Researcher: The target is a tail assembly chaperone from Variovorax: MPKTKLGRPPESFDHTVKFIGLDGREDEIKVKFRYRTREEYAEFMDELFSAKKSEGAVAAGAEIKAAAKEGIDRDVEHIEGALLGWDFEDALDRVSIRLLANEVPAAIAAITDDYRVAITEGRVKN
The starting nanobody, numbered sequentially along its chain, is: QVQLVESGGGLVQAGGSLRLSCAASGYINNIYLIGWFRQAPGKEREGVAAMRYFSGKTLYADSVKGRFTISRDKGKNTVYLQMDSLKPEDTATYYCAAFVLYGGANLKEQWGQGTQVTVSS

Modeller: All structures and binding outcomes here are computational predictions, and none has been measured.

Researcher: What does the first swap, L107S in CDR3, do?

Modeller: Predicted affinity falls. The binder's Leu107 rests against target Phe49 and Ile64, and with serine there is no reliable binding arrangement. A small polar side chain probably leaves that hydrophobic patch poorly covered. The starting design remains the reference.

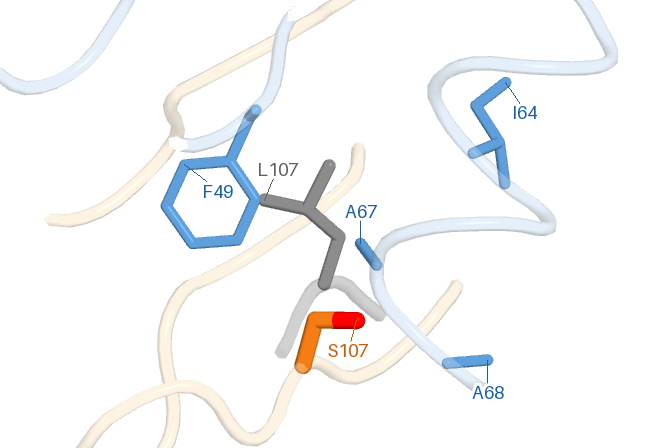
L107S beside target Phe49, Ile64, Ala67 and Ala68, with the old side chain gray, the new one orange and target residues blue. These views use one predicted model apiece and draw its polar contacts as dashes; the discussion ignores those that don't recur across predictions.

Researcher: And F54K, in CDR2?

Modeller: It lowers predicted affinity. The binder's Phe54 lies against target Tyr41, Ala42 and Thr120, whereas the lysine candidate has no dependable placement. A flexible, charged chain seems a poor substitute for a flat ring on this largely nonpolar surface.

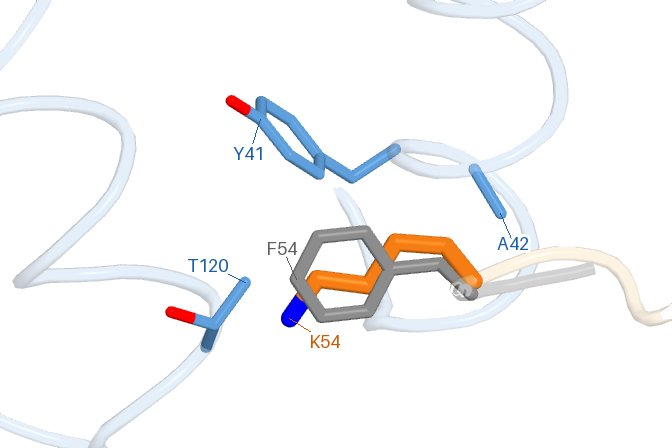
F54K laid onto the reference pose, near target Tyr41, Ala42 and Thr120.

Researcher: How does G104L fare in CDR3?

Modeller: Predicted affinity drops. The backbone of binder Gly104 hydrogen-bonds to target Thr112, and with leucine the complex becomes uncertain. Such a close backbone approach may leave no room for a side chain.

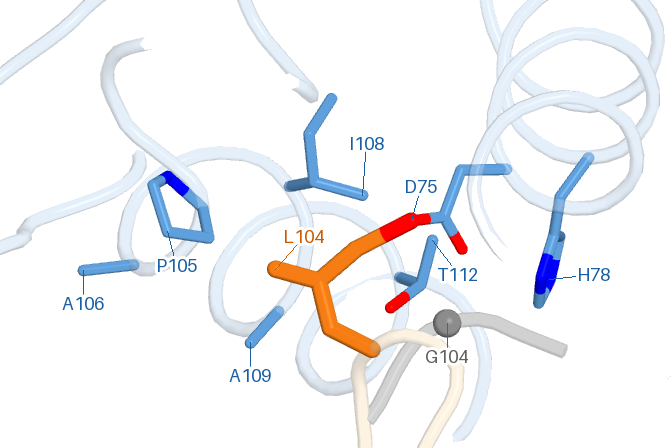
G104L among target Asp75, His78, Ile108, Ala109 and Thr112.

Researcher: What about R52Q in CDR2?

Modeller: Predicted affinity is about unchanged. Glutamine touches target Asp46 as arginine does, and binder Leu59 gains contact with target Ala60. The arginine's charge apparently contributes little. The reference keeps Arg52.

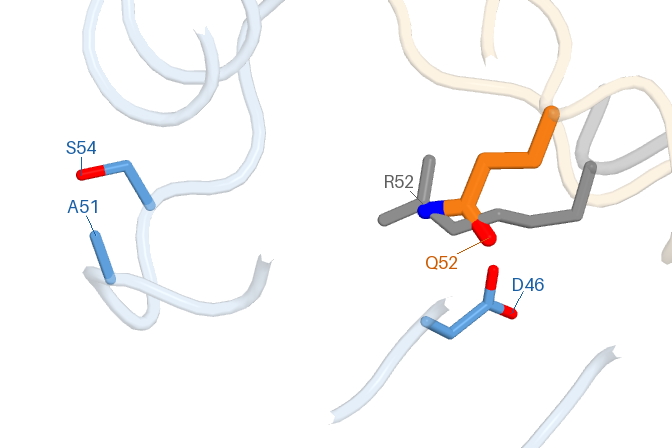
R52Q near target Asp46, Ala51 and Ser54.

Researcher: Does Y27R in CDR1 change anything?

Modeller: Predicted affinity holds roughly steady. Binder Tyr27 hydrogen-bonds to target Arg116 and Glu121; arginine loses both bonds and puts a positive charge near Arg116. A new hydrogen bond from binder Asn30 to Arg116 may compensate. Tyr27 stays.

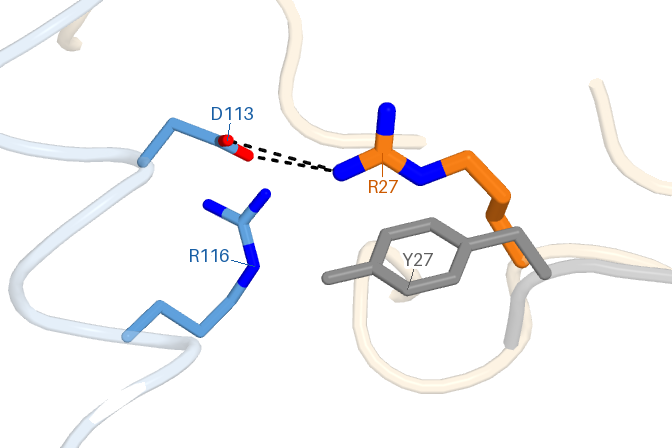
Y27R near target Asp113 and Arg116, with the old binder laid onto the new pose.

Researcher: What happens with S55A in CDR2?

Modeller: Predicted affinity goes down. Alanine lacks the hydroxyl with which binder Ser55 hydrogen-bonds to target Asp46, and the candidate has no convincing docked position. That small polar link seems to matter.

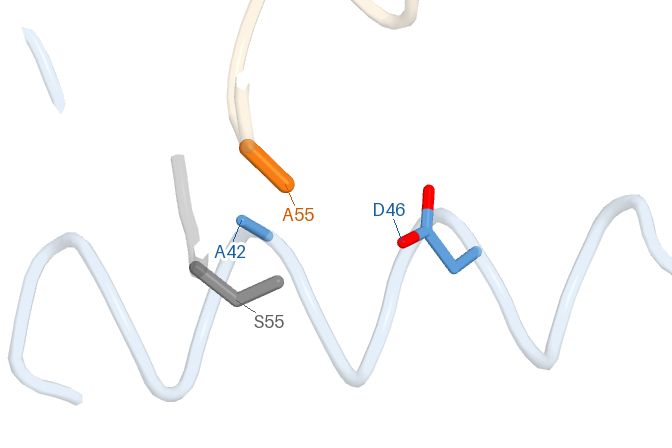
S55A beside target Ala42 and Asp46.

Researcher: Back in CDR3, what about L107W?

Modeller: It falls in predicted affinity. Leucine's contacts with target Phe49 and Ile64 give way to an uncertain complex. Tryptophan is hydrophobic but much bulkier, so alongside the serine result, this suggests the site needs the right size as well as nonpolar character.

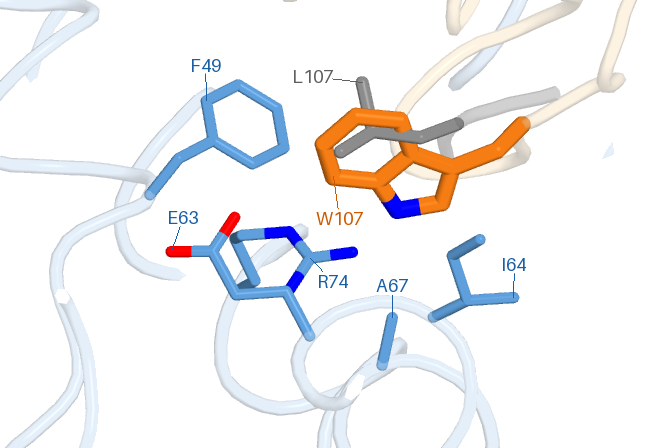
L107W among target Phe49, Glu63, Ile64, Ala67 and Arg74.

Researcher: And R52K?

Modeller: Predicted affinity rises. Lysine keeps the contact with target Asp46 and adds a salt bridge to target Glu63. The binder shifts, bringing its framework Phe37 against target Ile64 and its Leu59 against Ala60 and Glu63. Since arginine is positive too, the benefit probably comes from where lysine can place its charge. This becomes the reference.

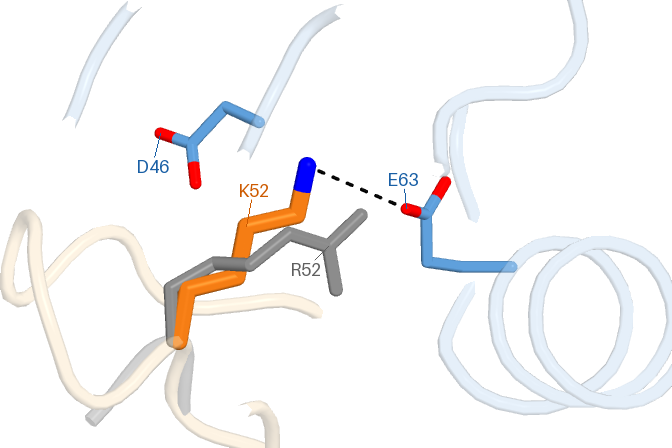
R52K with target Asp46 and Glu63, the old binder laid onto the new pose.

Researcher: How does G104A compare with that?

Modeller: Predicted affinity falls sharply. Where binder Gly104 makes its backbone hydrogen bond to target Thr112, alanine yields no trustworthy arrangement. Even a methyl group may crowd the target, or the loop may need a backbone shape that only glycine adopts easily.

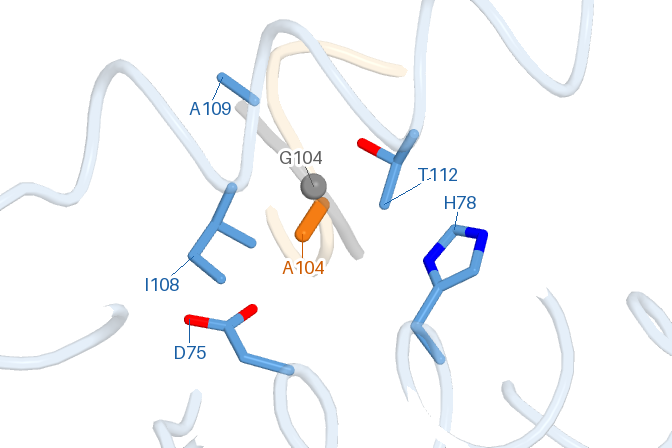
G104A among target Asp75, His78, Ile108, Ala109 and Thr112.

Researcher: What does S55T do?

Modeller: It reduces predicted affinity. Threonine touches target Ala42 and Asp46 but loses serine's hydrogen bond to Asp46, perhaps because its methyl group turns the hydroxyl away. Both swaps at this position point to the value of that bond.

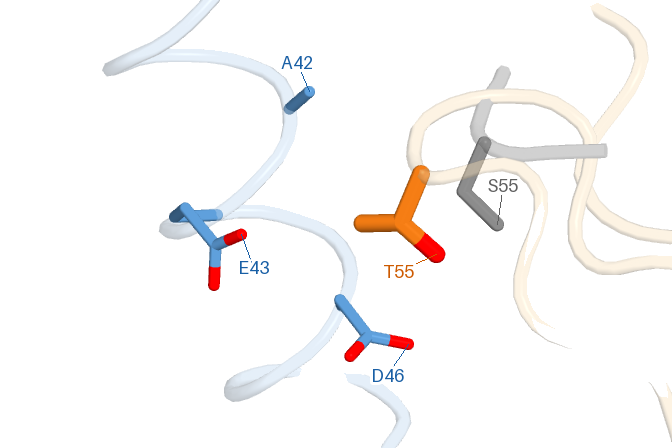
S55T beside target Ala42, Glu43 and Asp46.

Researcher: And N29S in CDR1?

Modeller: There is little change in predicted affinity. Binder Asn29 hydrogen-bonds to target Glu121, while serine only grazes target Arg116. Binder Tyr27 also loses its bond to Glu121, and Lys52 packs less against target Glu63. The Glu121 bonds therefore seem dispensable, though the reference keeps Asn29.

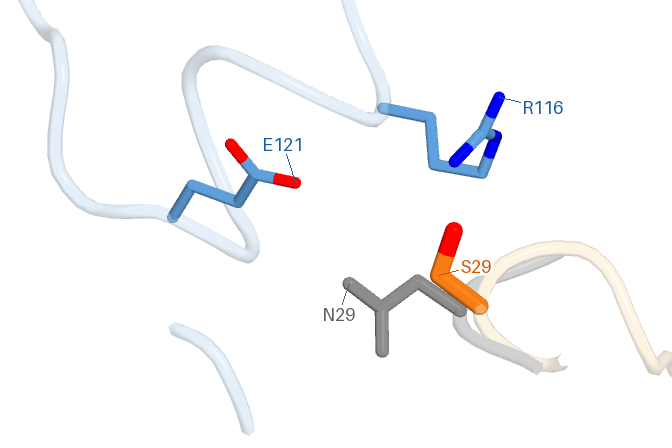
N29S near target Arg116 and Glu121.

Researcher: What comes of F54Y?

Modeller: Predicted affinity climbs. Tyrosine keeps the ring's contacts with target Tyr41, Ala42 and Met45 and also reaches Thr120, which phenylalanine misses in the current reference. Binder Asn30 gains contact with target Arg116, although binder Lys76 comes near the like-charged target Arg38. Keeping the ring while extending its reach plausibly explains the gain. Tyr54 is carried forward.

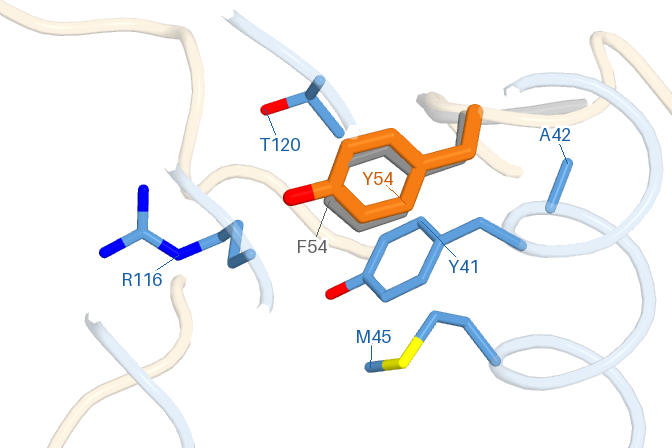
F54Y with target Tyr41, Ala42, Met45, Arg116 and Thr120.

Researcher: How about F99E in CDR3?

Modeller: Predicted affinity declines. Binder Phe99 sits against target Ile64; glutamate touches Ala67 instead, and binder Asn30 loses its contact with target Arg116. Trading a hydrophobic ring for a charge beside these nonpolar residues is the likely cost.

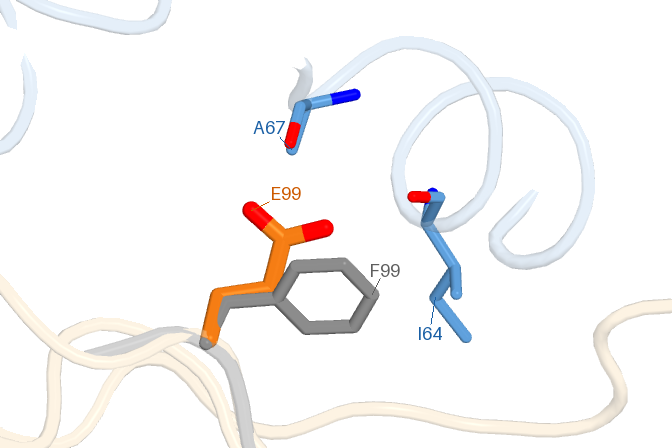
F99E near target Ile64 and Ala67.

Researcher: What about I34M in CDR1?

Modeller: It raises predicted affinity. Neither side chain makes lasting contact with the target, so direct contacts don't explain it. New hydrogen bonds join binder Tyr32 to target Asp46 and the binder's Gly104 backbone to target His78, so methionine may adjust how the loops sit. This candidate is the new reference.

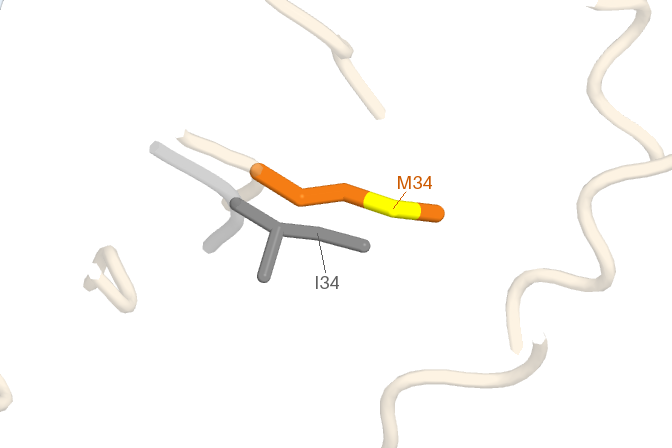
I34M, with no target residue close enough to be drawn.

Researcher: And A105L in CDR3?

Modeller: Predicted affinity falls. Binder Ala105 nestles against target Leu48, Arg74 and His78, and its backbone hydrogen-bonds to Asp75. Leucine adds contact with target Phe49, but the Asp75 bond and the Gly104 bond to His78 both disappear. Its bulk probably displaces the loop, and a salt bridge gained between binder Lys57 and target Asp46 doesn't make up for it.

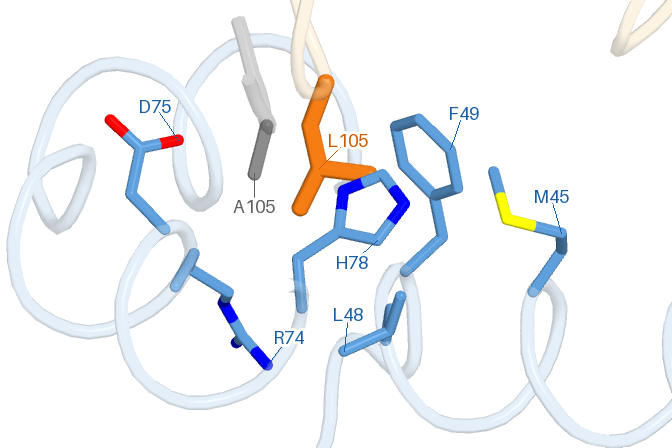
A105L among target Met45, Leu48, Phe49, Arg74, Asp75 and His78.

Researcher: What does A50D do in CDR2?

Modeller: Predicted affinity rises. Binder Ala50 has no consistent contact, whereas aspartate hydrogen-bonds to the backbone of Gly61 in a target loop, and binder Phe37 gains contact with that glycine. A carboxylate is well suited to accepting a bond from a backbone amide, which may steady the loop. The reference takes Asp50.

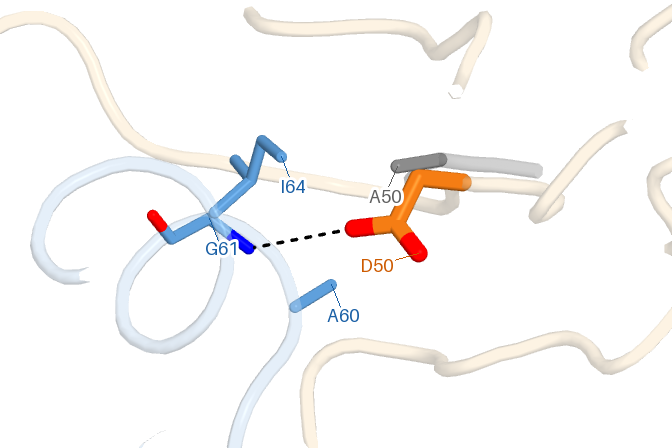
A50D beside target Ala60, Gly61 and Ile64.

Researcher: Which design is best overall?

Modeller: The one combining R52K, F54Y, I34M and A50D. Its predicted affinity is far above the starting design's, with moderate confidence in the modelled interface.

Its sequence is: QVQLVESGGGLVQAGGSLRLSCAASGYINNIYLMGWFRQAPGKEREGVADMKYYSGKTLYADSVKGRFTISRDKGKNTVYLQMDSLKPEDTATYYCAAFVLYGGANLKEQWGQGTQVTVSS

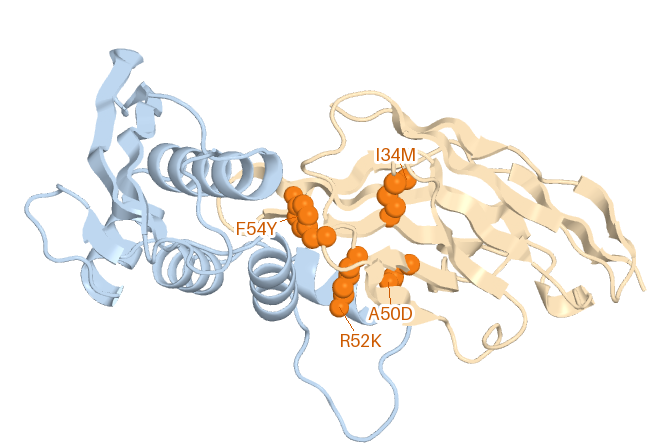
The final complex, with the target pale blue, the binder pale orange and side chains that differ from the start as orange spheres.

Researcher: So what does this target want from a binder?

Modeller: The predictions favor hydrophobic cover for target Met45, Phe49 and Ile64, supplied by binder Tyr32, Leu33, Phe99, Leu101 and Leu107. Leucine does better at 107 than serine or tryptophan. Position 54 favors an aromatic ring, preferably tyrosine, against target Tyr41, Ala42 and Met45.

They also favor tiny binder residues, Gly104 and Ala105, whose backbone bonds to target Asp75, His78 and Thr112. In CDR2, the preferred polar links are Ser55 to target Asp46, Lys52 to target Glu63 and Asp50 to the target's Gly61 backbone. Binder Met34 seems to help indirectly, while positions 27 and 29 tolerate the swaps tried.

The predictions argue against charges replacing the rings at 54 and 99, extra bulk at 104, 105 or 107, and losing Ser55's hydrogen bond.